# Designing an antibody against enamine/imine deaminase

The target is enamine/imine deaminase: MKTIINTVNAPAAIGPYSQANLANGVLYISGQIPVDPATGKLVEGIEKETHQVMKNLEAILTEAGMTFKNVVKASIFLKSMDDFAVMNDIYASYLDAESFPARETVQVSCLPKNVDIEISMIAHQD

The starting antibody Fv, with VH and VL each numbered sequentially: VH: QVQLVQSGAEVKKPGSSVKVSCKASGYSLTHFIFNWVRQAPGQGLEWMGRVIGHNGITDYAEKFKKRVTITADKSTSTAYMELSSLRSEDTAVYYCARESPDSFAFDYWGQGTLVTVSS VL: EIVLTQSPDFQSVTPKEKVTITCSANSALKEVYWYQQKPDQSPKLWVHGTSNLESGVPSRFSGSGSGTDFTLTINSLEAEDAATYYCHHGNDDLATFGGGTKVEIK

Every structure and outcome here is a computed prediction, with no measured affinity behind it.

## Candidate 1: VH Pro101Val

The first substitution is in CDR-H3, where VH Pro101 just grazes the target's Ile14 and Lys113. The candidate underperforms the starting design in silico and has no reliable binding pose. Proline restricts the backbone, so a branched valine may change the loop's shape, though the slight original contacts explain little.

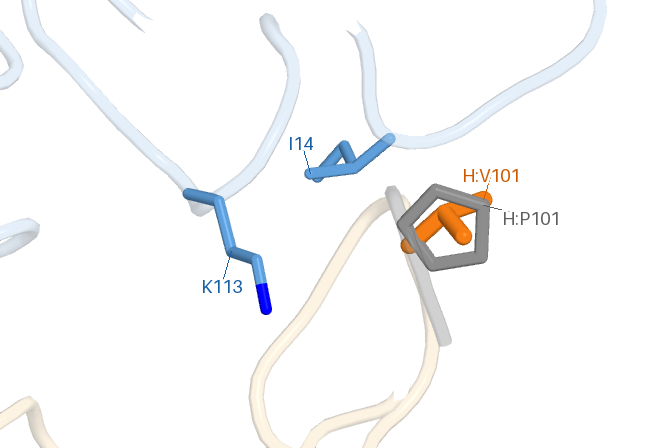
VH Pro101Val near target Ile14 and Lys113, with the old side chain in gray, the new one in orange and target residues in blue. These views use one predicted model apiece and draw its polar contacts as dashes; the text goes by what most predictions agree on, which may be fewer bonds.

## Candidate 2: VL Asn91Asp

VL Asn91, in CDR-L3, makes no consistent contact with the target. With aspartate there, the prediction is essentially unchanged, and the starting design remains the current lead. The new side chain also stays clear of the target, which probably explains why the added charge matters so little.

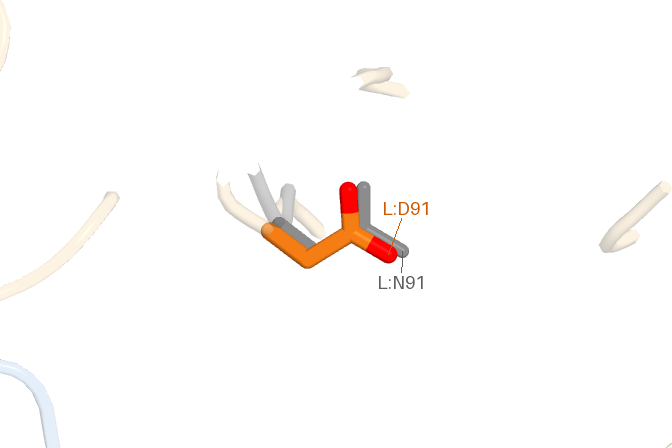
VL Asn91Asp, with no target residue close enough to be drawn.

## Candidate 3: VH His54Tyr, VH Phe104Asp and VL Glu31Val

VH His54 in CDR-H2 rests against target Ala12, VH Phe104 in CDR-H3 lies against Lys113, and VL Glu31 in CDR-L1 brushes Asn114. This candidate comes out behind in the prediction, with its placement on the target uncertain. Aspartate might seem a natural partner for lysine, but it gives up a ring that can cover lysine's hydrocarbon stem. Either of the other substitutions could also be responsible.

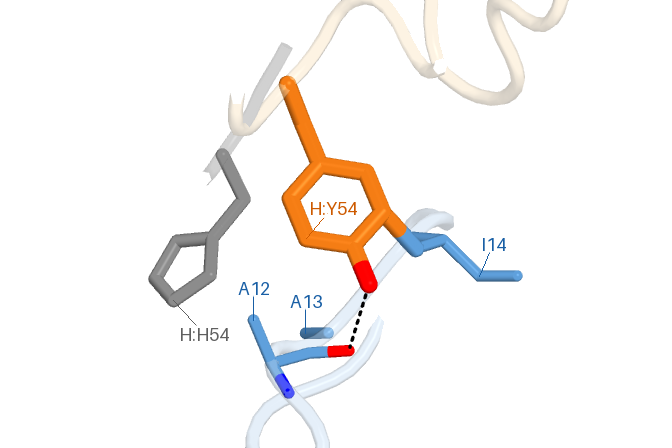
VH His54Tyr beside target Ala12, Ala13 and Ile14.

## Candidate 4: VH Phe32Tyr, VH His54Glu and VH Asp102Glu

VH Phe32 in CDR-H1 has no lasting target contact, VH His54 touches target Ala12, and VH Asp102 shares a backbone-to-backbone hydrogen bond with Lys113. The modelled interface improves, and this becomes the current lead.

VH Tyr32 now meets target Gly15, while VH Glu54 and Glu102 keep their predecessors' contacts. Nearby, VH His31 gains a backbone-to-backbone hydrogen bond with Gly15, and VH Pro101 settles against the same residue. Glycine has no side chain, so it lets a binder approach the main chain closely. A snugger fit there may explain the gain, although no single substitution can take the credit.

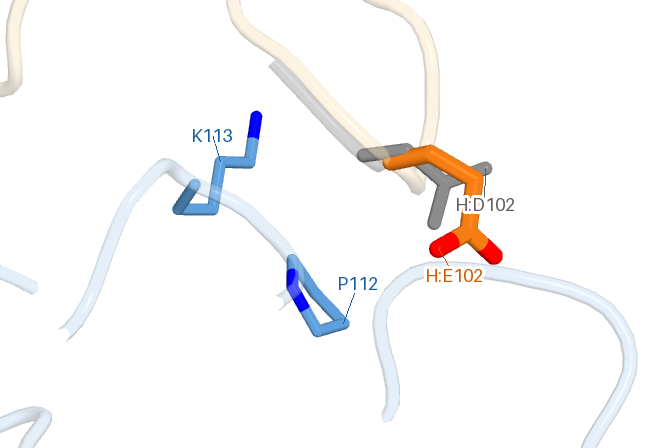
VH Asp102Glu beside target Pro112 and Lys113.

## Candidate 5: VH Glu99Thr and VH Phe104Met

In the current lead, VH Glu99 forms a salt bridge with target Lys113, and VH Phe104 contacts both Leu42 and Lys113. Replacing them makes the modelled interface deteriorate sharply, leaving no dependable pose. Threonine cannot supply the negative charge, and methionine lacks the flat, rigid ring, so Lys113 probably loses both electrostatic and nonpolar support.

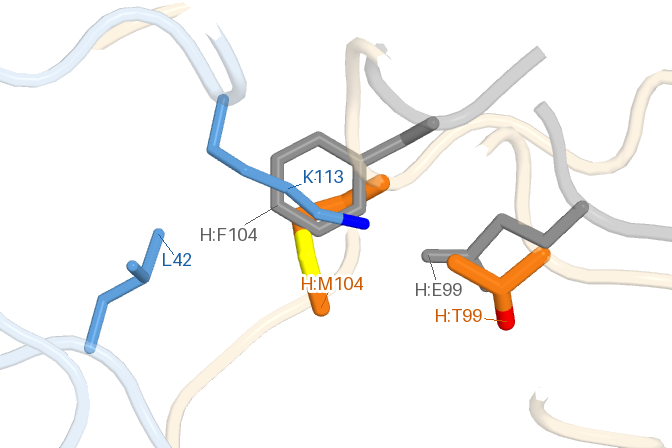
VH Phe104Met and Glu99Thr with target Leu42 and Lys113.

## Candidate 6: VH Ile52Val, VH Ser100Thr and VL Asp92Tyr

VH Ile52 lightly touches target Ile14 and Gly40, and the backbone of VH Ser100 hydrogen bonds to Lys113. VL Asp92 sits against Lys41 and Leu42, hydrogen bonding with both. The candidate underperforms badly in silico and cannot be placed with confidence. Tyrosine may be too bulky for the close fit at VL 92, though the two subtler substitutions could also disturb their loops.

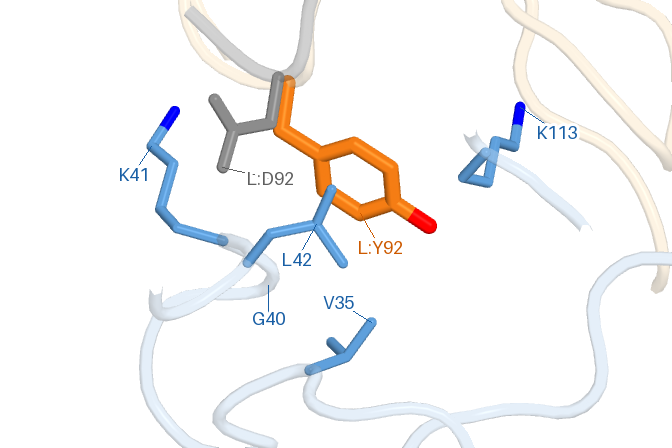
VL Asp92Tyr among target Val35, Gly40, Lys41, Leu42 and Lys113.

## Candidate 7: VH Glu54Lys, VH Phe104Ile and VL Glu31Ile

VH Glu54 lies against target Ala12, VH Phe104 against Leu42 and Lys113, and VL Glu31 at the edge of Asn114. This combination falls far behind in the prediction, and no trustworthy pose emerges. It removes the VH 104 ring and two negative charges while adding a positive one. That may be a poor match for a site built around two lysines, but the effects cannot be separated.

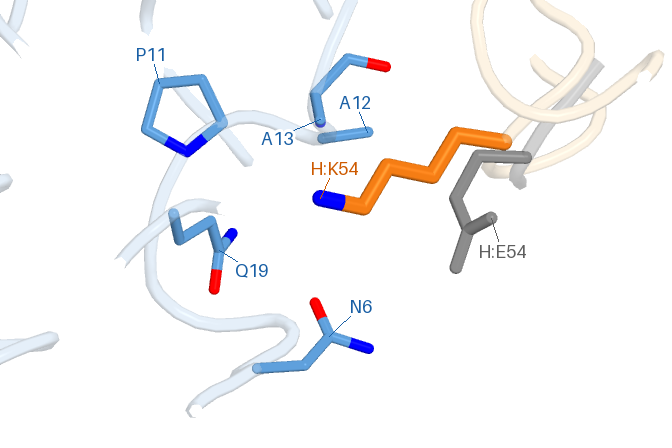
VH Glu54Lys, laid onto the earlier design's pose, near target Asn6, Pro11, Ala12, Ala13 and Gln19.

## Candidate 8: VH Ser100Asn, VL Glu31Gln and VL Asp93Pro

VH Ser100 hydrogen bonds through its backbone to target Lys113, VL Glu31 skims Asn114, and VL Asp93 forms a salt bridge with Lys41. The candidate comes out about level in the prediction, so the current lead stays.

The pose shifts, however. VH Asn100 has no steady contact, VL Gln31 hydrogen bonds to the backbone of target Lys113, and VL Pro93 trades the salt bridge for contact with Gly40. VH His31 loses its hydrogen bonds to Gly15 and meets Pro16, VH Glu54 leaves Ala12, and VH Ile52 and Pro101 press against Ile14. The gains and losses appear to cancel.

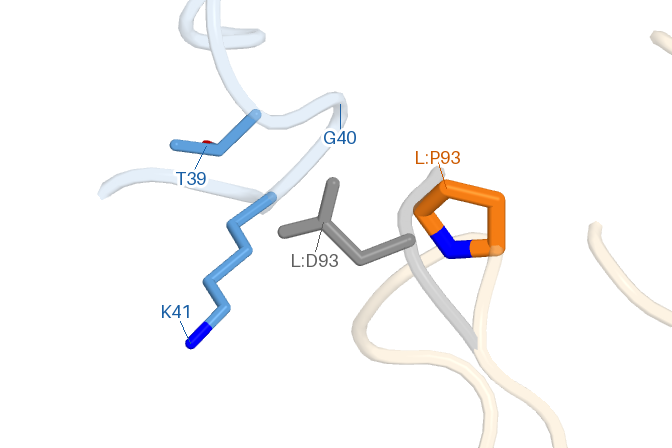
VL Asp93Pro near target Thr39, Gly40 and Lys41, with the old binder laid onto the new pose.

## Candidate 9: VH Tyr32Asp and VH Ile52Val

VH Tyr32 rests on target Gly15, while VH Ile52 only glances off Ile14 and Gly40. The modelled interface deteriorates severely, with no convincing pose. A short, charged aspartate is unlikely to cover Gly15 as a ring does. Still, VH Ile52Val also appeared in candidate 6, so that small trim may matter more than its light contacts suggest.

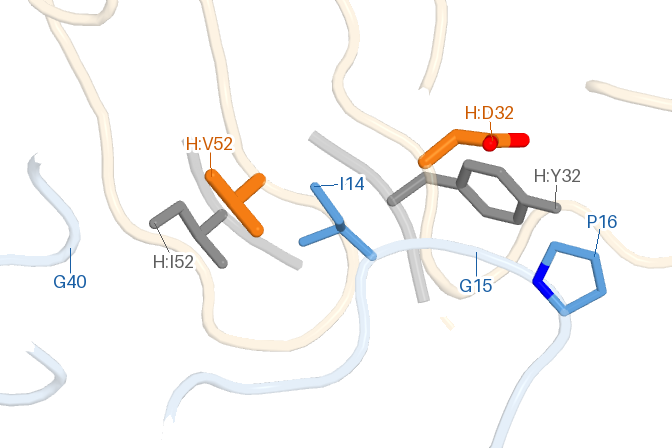
VH Tyr32Asp and Ile52Val with target Ile14, Gly15, Pro16 and Gly40.

## Candidate 10: VH Tyr32Thr, VH Glu102Arg and VL Glu31Gly

Here the substitutions replace VH Tyr32 at target Gly15, VH Glu102 with its main-chain bond to Lys113, and VL Glu31 on the fringe of Asn114. The result underperforms by a wide margin in silico, and its pose is unresolved. Arginine could in principle keep a backbone bond, but it brings positive charge close to Lys113. Losing the VH 32 ring or loosening CDR-L1 with glycine may also contribute.

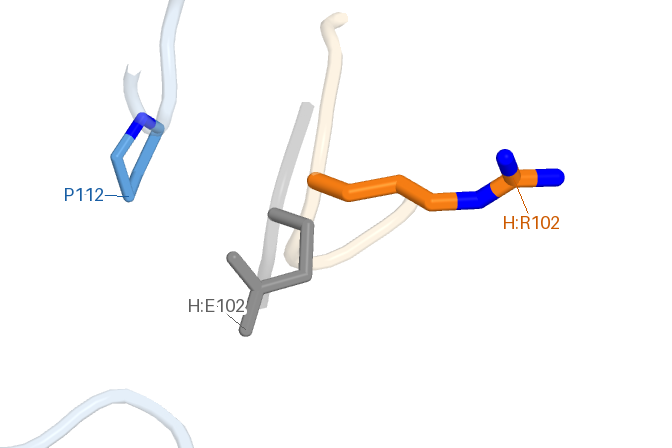
VH Glu102Arg beside target Pro112.

## Candidate 11: VL Asp92Ser

VL Asp92 touches target Lys41 and Leu42, bonding to the first through its own backbone and to the backbone of the second. Serine outperforms it in silico, and the candidate becomes the current lead.

VL Ser92 still contacts both residues and keeps the hydrogen bond to the Leu42 backbone. The bond to Lys41 disappears, as does one from the VH His31 side chain to the Gly15 backbone, so the contacts alone do not explain the gain. A small, neutral hydroxyl may be easier to bury beside leucine than a carboxylate, which would also fit the poor showing of the candidate with bulky tyrosine here.

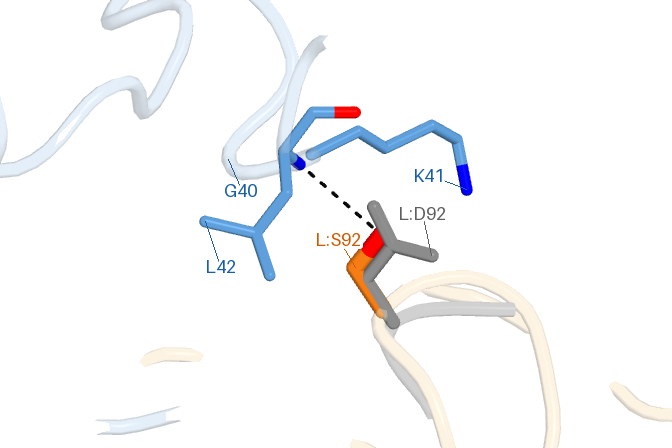
VL Asp92Ser beside target Gly40, Lys41 and Leu42.

## Candidate 12: VH Leu29Phe, VH Phe34Tyr and VH Pro101Asp

VH Leu29 and Phe34, both in CDR-H1, make no stable target contact, whereas VH Pro101 sits on target Gly15. The candidate comes out ahead in the prediction and takes over as the current lead.

VH Phe29 and Tyr34 remain off the target, but VH Asp101 reaches both Ile14 and Gly15. VH His31 recovers its side-chain hydrogen bond to the Gly15 backbone and nestles against that residue. The CDR-H1 substitutions may help by shaping their loop. Proline is evidently dispensable at VH 101 in this setting, so valine's earlier problem may have been its branching or nonpolar character.

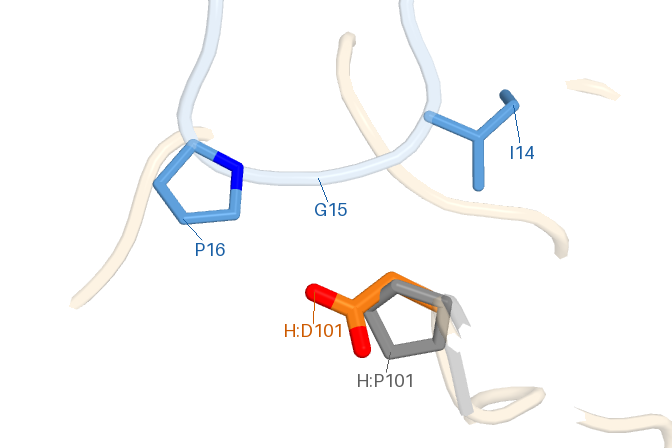
VH Pro101Asp next to target Ile14, Gly15 and Pro16.

## Candidate 13: VH Ser103Asn and VL Asn91Asp

The backbone of VH Ser103 hydrogen bonds to target Lys113, and VL Asn91 has no regular partner on the target. With both replaced, the modelled interface improves, giving a new current lead.

VH Asn103 keeps the backbone bond, and VL Asp91 still makes no steady contact, so the contacts offer no clear reason. VL Asn91Asp was neutral alone, which hints at VH Asn103, but that test used a different background.

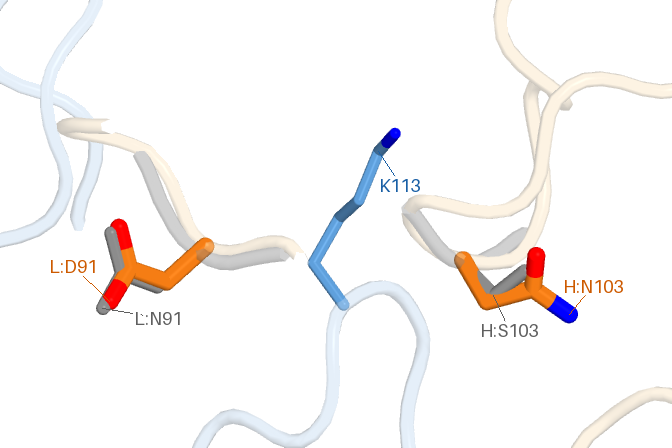
VH Ser103Asn and VL Asn91Asp with target Lys113.

## Candidate 14: VH Asp59Pro

VH Asp59, in CDR-H2, forms a salt bridge with target Lys41. Proline here comes out far behind in the prediction. It makes no steady contact, and small gains elsewhere do not compensate: VH His31 bonds to the backbone of target Ala13, and VL Asp93 leans on Lys41. The lost salt bridge is the likeliest cause, though proline may also distort the local backbone.

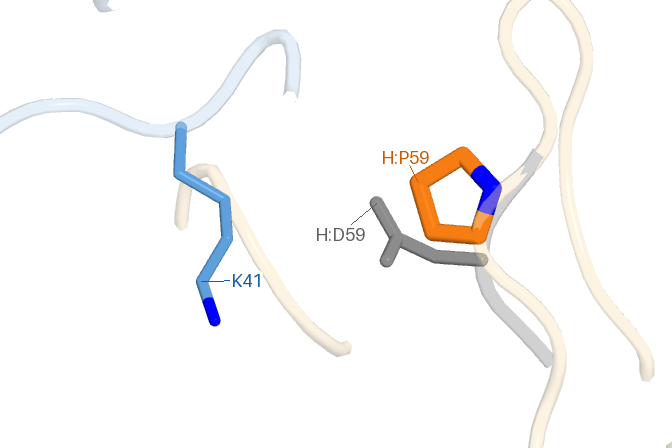
VH Asp59Pro opposite target Lys41.

## Candidate 15: VH Glu99Asp, VH Ser100Thr and VH Phe104Tyr

All three positions meet target Lys113: VH Glu99 by a salt bridge, VH Ser100 by a backbone hydrogen bond, and VH Phe104 through its ring, which also touches Leu42. The modelled interface deteriorates drastically, and no reliable pose remains. Each substitution is conservative, yet together they shorten the acid, add a branch and introduce a hydroxyl around one lysine. This pocket seems to demand precise geometry.

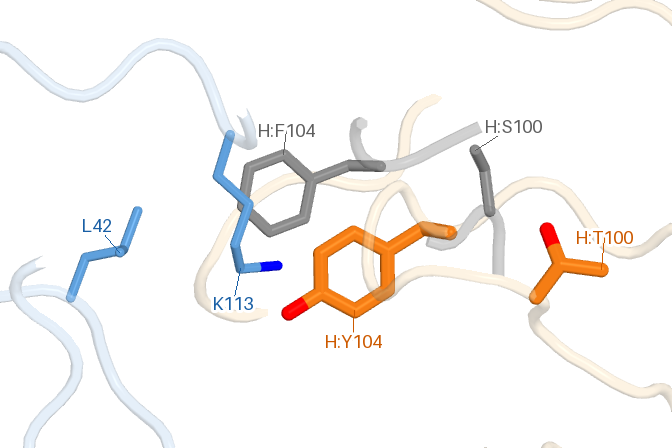
VH Phe104Tyr and Ser100Thr with target Leu42 and Lys113.

## The resulting design

Candidate 13 is the best overall, far outperforming the start in silico with a confidently predicted interface. It carries VH Leu29Phe, Phe32Tyr, Phe34Tyr, His54Glu, Pro101Asp, Asp102Glu and Ser103Asn, plus VL Asn91Asp and Asp92Ser.

Its sequence is: VH: QVQLVQSGAEVKKPGSSVKVSCKASGYSFTHYIYNWVRQAPGQGLEWMGRVIGENGITDYAEKFKKRVTITADKSTSTAYMELSSLRSEDTAVYYCARESDENFAFDYWGQGTLVTVSS VL: EIVLTQSPDFQSVTPKEKVTITCSANSALKEVYWYQQKPDQSPKLWVHGTSNLESGVPSRFSGSGSGTDFTLTINSLEAEDAATYYCHHGDSDLATFGGGTKVEIK

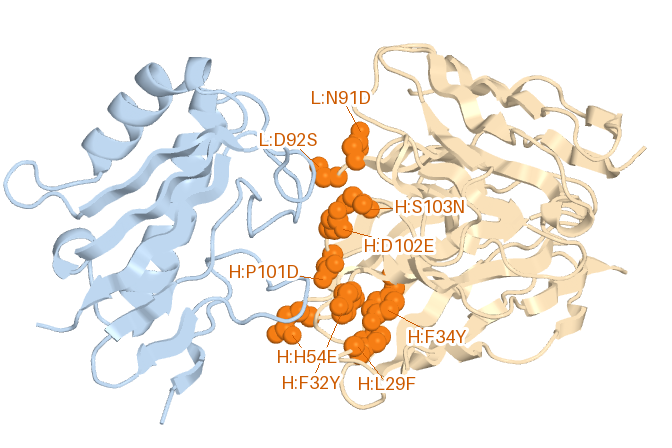
The whole final complex, with the target in pale blue, the binder in pale orange and side chains that differ from the start as orange spheres.

## What this target wants from a binder

The predictions favor acidic partners for two target lysines. Lys113 pairs with VH Glu99, lies against VH Phe104 and hydrogen bonds with the backbone at VH 100, 102 and 103. Lys41 pairs with VH Asp59 and VL Asp93, although the latter was replaced without net cost in a shifted pose.

Around these anchors, the models favor a small polar serine at VL 92 beside target Leu42, hydrogen bonds from VL Lys30 and Glu31 to Asn114, and VH Ile57 against Thr39. The target's Ala12 to Gly15 stretch takes close packing from VH Ile33, Glu54 and Asp101, with VH His31 bonding to the Gly15 backbone.

Single substitutions argue against proline at VH 59 and valine at VH 101. Evidence from combinations is less certain, but it discourages altering VH Glu99, Phe104 or Ile52, removing the ring at VH 32, placing threonine at VH 100, adding bulk at VL 92, or putting positive charge at VH 54 or 102.